# Reshaping a Nanobody Interface, One Candidate at a Time

The target is an EthD family reductase from Bacteroidota. The binder is a nanobody, a single antibody domain that reaches its target mainly through three loops: CDR1, CDR2 and CDR3. The structures are computed models, and each change in binding is judged by a prediction model's interface score, not by a laboratory measurement.

Target sequence: MIKVTILYPNGEGKTFDMDYYATKHIPMVKRLFGDDMKGATIDKGVAGGAPGAPVPYLAIGTLYFENIAAFQNGMKTYAQEIRADIPKFTNITPVVQISEVVE

Starting binder sequence: EVQLVESGGGLVQAGGSLRLSCAASGFTLSGIVVTWYRQAPGKEREWVAAISGSGRTYYADSVKGRFTISRDNSKNTVYLQMNSLKPEDTAVYYCNVKFFPEWFSGTDYWGQGTQVTVSS

In silico complex, binder last:
Amino acid sequence: MIKVTILYPNGEGKTFDMDYYATKHIPMVKRLFGDDMKGATIDKGVAGGAPGAPVPYLAIGTLYFENIAAFQNGMKTYAQEIRADIPKFTNITPVVQISEVVE
Amino acid sequence: EVQLVESGGGLVQAGGSLRLSCAASGFTLSGIVVTWYRQAPGKEREWVAAISGSGRTYYADSVKGRFTISRDNSKNTVYLQMNSLKPEDTAVYYCNVKFFPEWFSGTDYWGQGTQVTVSS
Repeated sequence: MIKVTILYPNGEGKTFDMDYYATKHIPMVKRLFGDDMKGATIDKGVAGGAPGAPVPYLAIGTLYFENIAAFQNGMKTYAQEIRADIPKFTNITPVVQISEVVE
Repeated sequence: EVQLVESGGGLVQAGGSLRLSCAASGFTLSGIVVTWYRQAPGKEREWVAAISGSGRTYYADSVKGRFTISRDNSKNTVYLQMNSLKPEDTAVYYCNVKFFPEWFSGTDYWGQGTQVTVSS
């Protein structure tokens, strides 16, 4: 199981439209990948790890795939469409990590 | 060719008002995040306001209640209405959009800026 984590860093002037992300962007990504995507979650930042600390990320999207090939093959086809949608909901450059889910 | 052109700047007395325009050519502003920044001489560029594709607005604390960002899709333009201007609002004002031509990288597009000068 492969996990793709998309982190949207907090910062001055950084904005994130959660309604668009949850109702338009992620549903589009799910539709594009179809059965190759095994799941998705959407998280809104609530607090940092220390009292009074700002959230480090305004939003986190998580995508699940059977293996890295499922993700990479889908991105070969859909990356341009997915990337063209990002300006519609944020001015944040995301940080992306691909991880193996350890049981 | 992707271009942003700011206009509407000028000299105004404290307490006055100006309306800045950010017009786009070569692409459509509707539905995308547009952000205003400003830069005073000798200072770093400072965020001012943003409008999301859905029309949500965001403001820096220093301008909240005085500035209003808005969008007119029929003119492919975003506006910054600046009221109750103060000398510390003096700066070159830039609009910005960000596109993502490469994975893991955003590319900022800036206009040339429009000068706002607020006299005391």

Residues are numbered sequentially along each chain.

## The site and the starting loops

The target offers three kinds of surface. One is helical and runs from M75 through R83 to P87 and K88, mixing greasy side chains with positive charge. Beside it lies the loop T90 to P94. At the edge, a second loop carries G13, T15 and the acidic D17.

In the starting model, binder CDR1 places I32 against target P87, while the backbone of V33 pairs with that of P87. In CDR2, Y58 rests on T15 and S54 hydrogen-bonds to D17. CDR3 supplies most of the rest, with F99, F100 and W103 covering parts of the helix and the T90 to P94 loop.

## The CDR2 edge

The first candidate carries R56K, a mutation in CDR2. It is predicted to be tolerated, with binding about the same, so the parent sequence stays as it is. R56 only grazes target D17, and K56 makes no lasting contact. Both side chains are positively charged, and with so little contact to lose, a small effect is plausible.

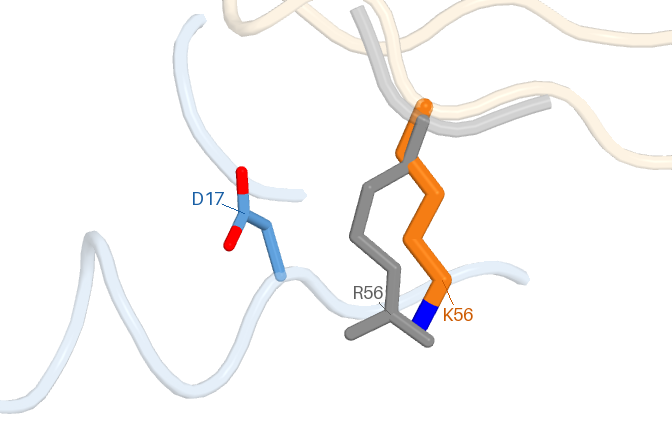
Close-up of R56K near target D17, with the old side chain in gray, the new one in orange and the target in blue. These views use one predicted model apiece and draw its polar contacts as dashes; the text follows the consensus of the predictions, so the two can differ.

## The CDR3 tip

The next candidate combines F99L/F104W in CDR3. It is superior by the score and becomes the parent sequence. L99 still covers target P87, as F99 did. At 104, contact with V96 gives way to light touches on T93, P94 and V96, and the backbone of F100 loses its hydrogen bond to R83. These contacts do not explain the gain, and the two mutations are not separated.

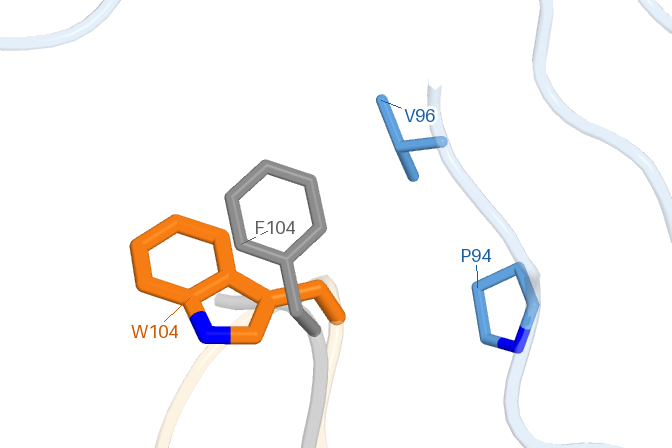
Close-up of F104W, with target residues P94 and V96.

L99S/G106F comes next, also in CDR3, and is predicted to be strongly damaging; the parent sequence is kept. S99 no longer reaches target P87, whereas L99 covered it. At 106, the glycine's backbone hydrogen bond to T93 is replaced by packing of the phenylalanine ring on the same residue. Small, polar serine probably makes a poor substitute for leucine against a proline, but the pair leaves each mutation's share unknown.

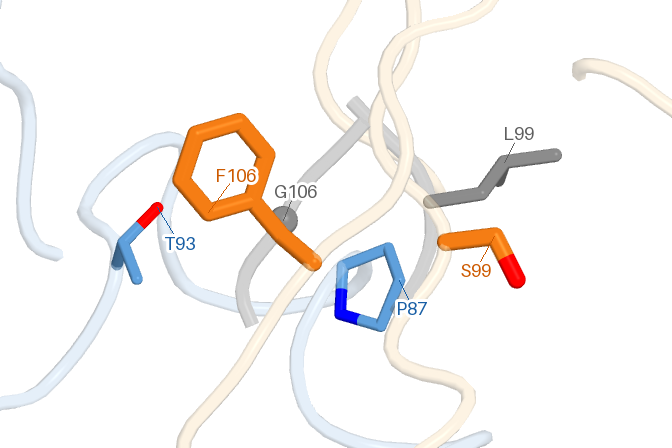
Close-up of L99S and G106F, with target residues P87 and T93.

The next candidate, F100Y/W103T, is predicted to boost binding, and it replaces the parent sequence. F100 lies against target I86, P87, I92 and T93. Y100 keeps an aromatic ring over I86 and P87, adds contacts with R83 and P94, and its side chain hydrogen-bonds to the backbone of I92. Its own backbone also bonds to R83. At 103, a tryptophan that covered F71, M75, R83 and V96 becomes a threonine that just brushes R83. Elsewhere, binder T35 gains a hydrogen bond to N91, K98 gains one to T93, and W104 now packs on M75. The tyrosine's added polar group may help, though the score cannot credit it apart from W103T.

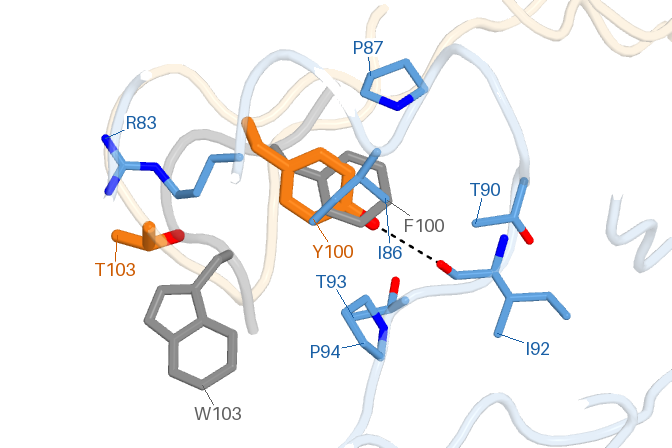
Close-up of F100Y and W103T, with target residues R83, I86, P87, T90, I92, T93 and P94.

## The flanks of the interface

R56N/Y58F returns to CDR2. Predicted binding is essentially unchanged, and the parent sequence stands. Neither R56 nor N56 holds a lasting contact with the target. F58 rests on target T15 just as Y58 does, which suggests that the tyrosine's hydroxyl matters little here.

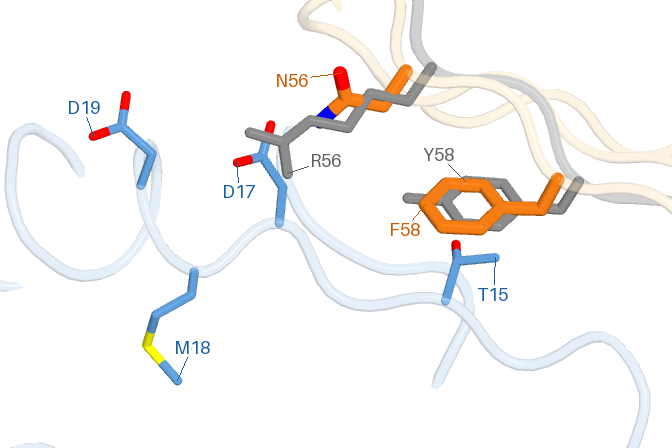
Close-up of R56N and Y58F, with target residues T15, D17, M18 and D19.

S105E, in CDR3, is likewise predicted to be tolerated, with no real change, and is not carried forward. Both S105 and E105 make only slight contact with target T93. A side chain so lightly engaged probably has little influence, even when it gains a negative charge.

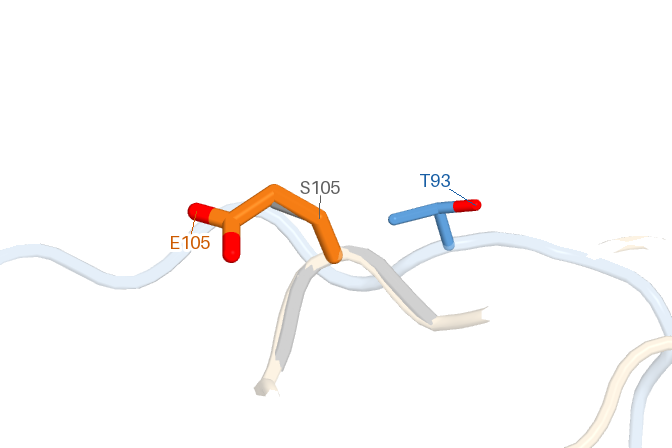
Close-up of S105E, with target residue T93.

Y58L tests the same CDR2 position with a side chain that has no ring. It scores level with the parent sequence, which remains in place. L58 shifts from target T15 to G13, while binder V33 moves onto T15. Another greasy side chain seems able to cover this edge, with a neighbor making up for the lost contact.

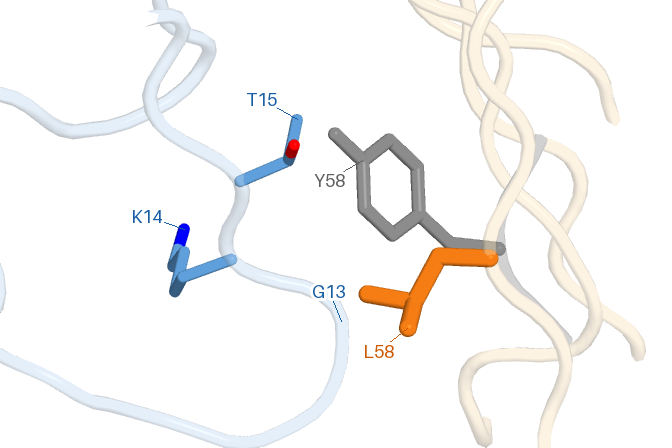
Close-up of Y58L, with target residues G13, K14 and T15.

## The CDR3 tip revisited

L99K/Y100R puts two positive charges side by side in CDR3. It is far inferior by the score, and the parent sequence holds. L99 covers target P87, and Y100 has the broad set of contacts described above. The model cannot place either replacement reliably, so its new contacts say little. Positive charge close to target R83 is a likely problem, but this pair alone cannot say which mutation does the harm.

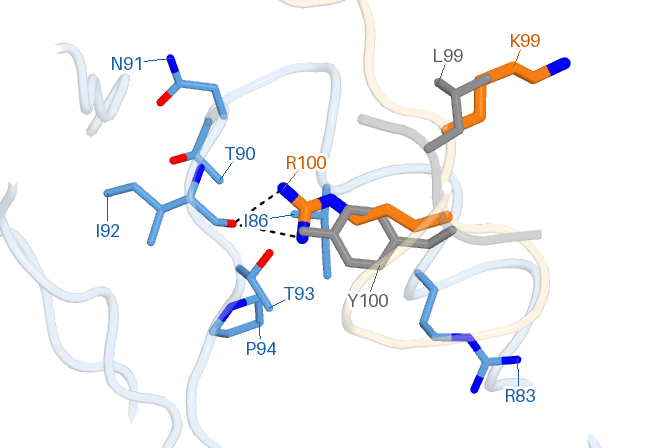
Close-up of L99K and Y100R, with target residues R83, I86, T90, N91, I92, T93 and P94.

## The center: CDR1, CDR2 and the CDR3 base

S52D introduces an acidic residue in CDR2. Predicted binding is stronger, and this candidate becomes the parent sequence. S52 has no lasting target contact, while D52 sits near target D17, which is also negative. Like charges should repel, so the direct contacts do not account for the gain.

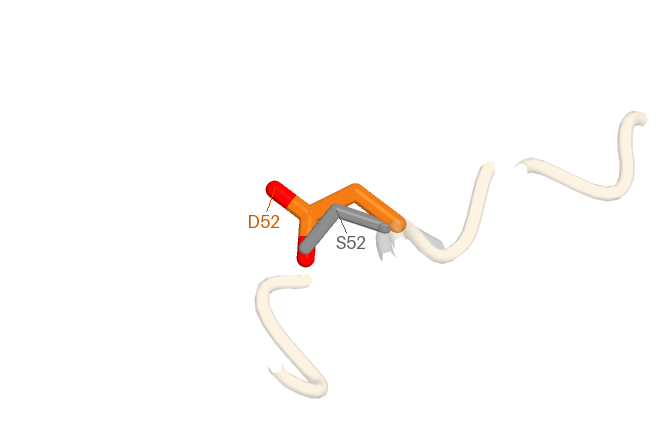
Close-up of S52D, where no target residue is close enough to be drawn.

I32F/R56K pairs a CDR1 mutation with one in CDR2. It is predicted to diminish binding, and the parent sequence is retained. F32 covers target P87 and also reaches K88, so it touches more than I32 does. In the current parent model R56 forms a salt bridge with D17, and K56 loses it. That loss could contribute, but two mutations are in play.

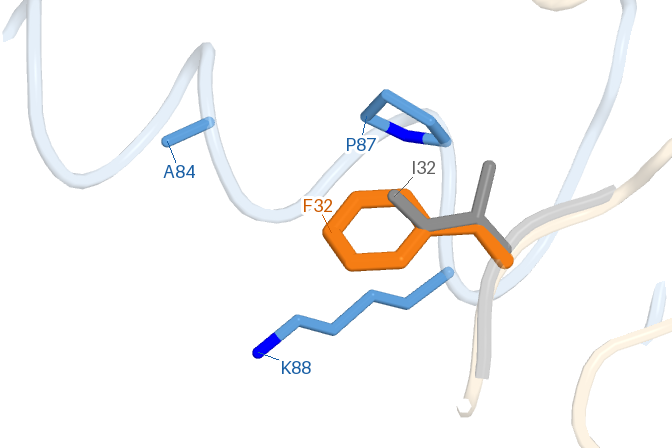
Close-up of I32F, with target residues A84, P87 and K88.

K98D/E102L alters charge at two CDR3 positions. It is predicted to be severely damaging and is set aside. K98 hydrogen-bonds to target T93 and packs against it, while E102 has only a slight contact with R83. Neither new side chain is placed with confidence. Reversing the charge at 98 may cost the contact with T93, but the effects of the two mutations remain entangled.

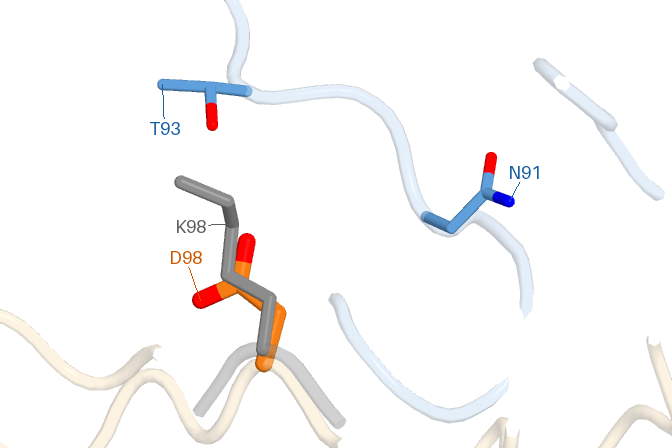
Close-up of K98D, with target residues N91 and T93.

A50K, in CDR2, is also predicted to be strongly damaging, and the parent sequence is unchanged. A50 is small and only just meets target T15. The model finds no reliable position for K50. A long, charged side chain is probably too large for a spot that alanine fills.

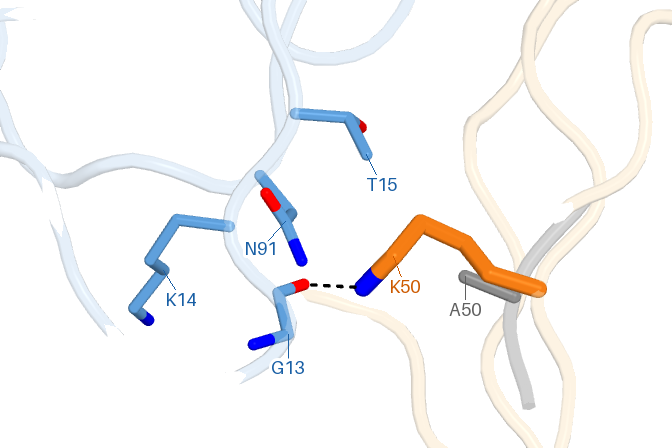
Close-up of A50K, with target residues G13, K14, T15 and N91.

I32F now appears alone, and predicted binding is again weaker; the parent sequence stays. This shows that the CDR1 mutation is enough to lower the score without R56K. As before, F32 keeps P87 and adds K88, so the listed contacts do not explain the loss. Extra contact is not always extra predicted affinity.

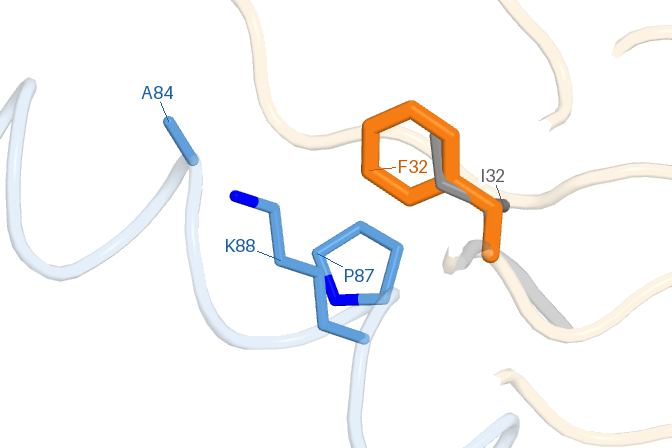
Close-up of I32F on its own, with target residues A84, P87 and K88.

## From the acidic loop to the helix

S54R, in CDR2, is predicted to be tolerated, with no clear gain or loss, so the parent sequence is kept. S54 only grazes target D17, whereas R54 forms salt bridges with D17 and D19. The charges match well, but R56 already pairs with D17, which may limit the benefit.

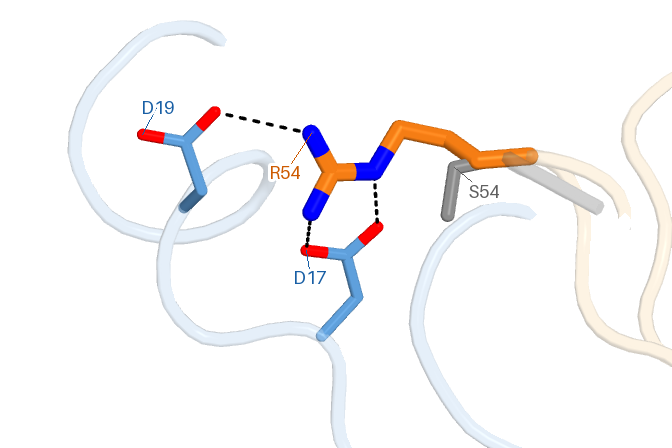
Close-up of S54R, with target residues D17 and D19.

W104F/S105G, in CDR3, is neutral by the score and is not adopted. W104 now lies along the target helix, on M75, A79, I82, R83 and I86, and F104 covers the same five residues. G105 touches T93 as lightly as S105 does, and the backbone of E102 gains a hydrogen bond to R83. Either aromatic ring appears to suit this greasy stretch.

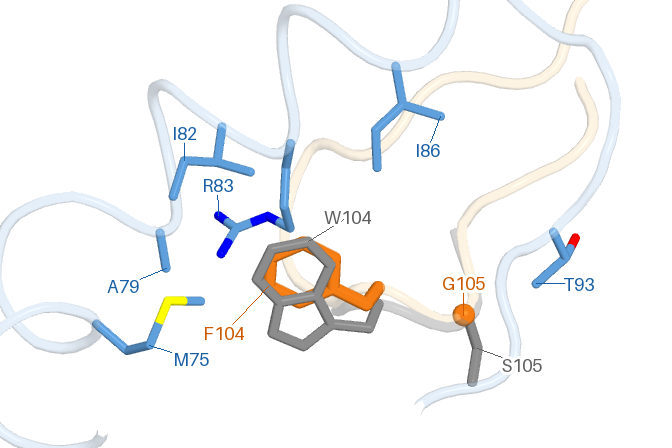
Close-up of W104F and S105G, with target residues M75, A79, I82, R83, I86 and T93.

Y100R isolates one half of the earlier CDR3 pair. Predicted binding is much weaker, and the parent sequence stands. R100 keeps its backbone hydrogen bond to target R83 and its side-chain bond to the backbone of I92, but loses its packing on P87 and P94. Replacing an aromatic ring with a positive charge beside R83 is the likely reason.

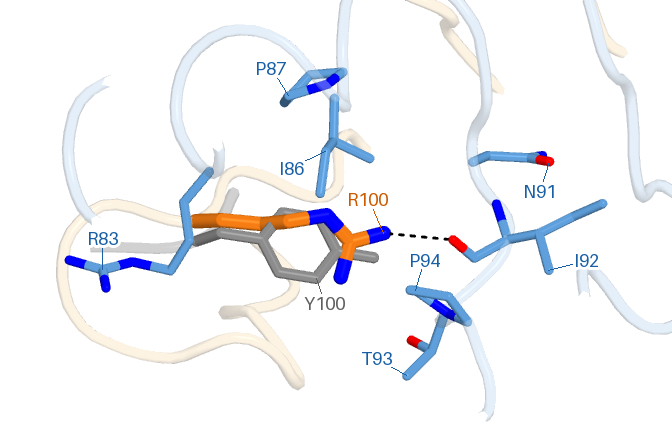
Close-up of Y100R, with target residues R83, I86, P87, N91, I92, T93 and P94.

## What this target wants from a binder

The best candidate overall is the one that added S52D to F99L/F104W and F100Y/W103T. Its predicted binding is far stronger than that of the starting sequence.

Best binder sequence: EVQLVESGGGLVQAGGSLRLSCAASGFTLSGIVVTWYRQAPGKEREWVAAIDGSGRTYYADSVKGRFTISRDNSKNTVYLQMNSLKPEDTAVYYCNVKLYPETWSGTDYWGQGTQVTVSS

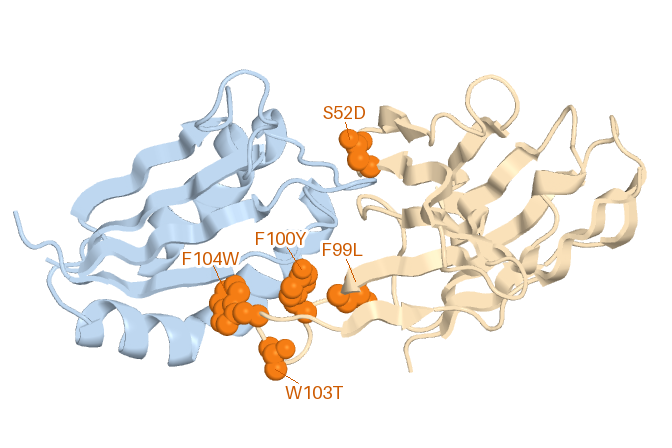
The whole complex, with the target in pale blue, the binder in pale orange and the side chains that differ from the start as orange spheres.

The predictions favor a CDR3 that covers the helix and the T90 to P94 loop together. Position 100 wants an aromatic side chain, and tyrosine also bonds to the backbone of I92; arginine there is damaging even alone. Position 104 suits a large aromatic ring against the helix, either tryptophan or phenylalanine. Leucine at 99 covers P87, and serine or lysine there appears only in damaging pairs, so the case for a greasy residue is suggestive. The same caution applies to keeping K98 near T93 and glycine at 106.

In CDR1, isoleucine at 32 is favored over phenylalanine. In CDR2, position 50 should stay small, and lysine should be avoided. Position 58 accepts tyrosine or leucine, and probably phenylalanine. Aspartate at 52 is favored, for reasons the contacts do not show. Near D17, positive charge can form salt bridges, yet adding one at 54 brings no predicted gain. Position 105 is forgiving.

The broader lesson is to judge a mutation by how it fits its surroundings, not by the number of contacts it adds.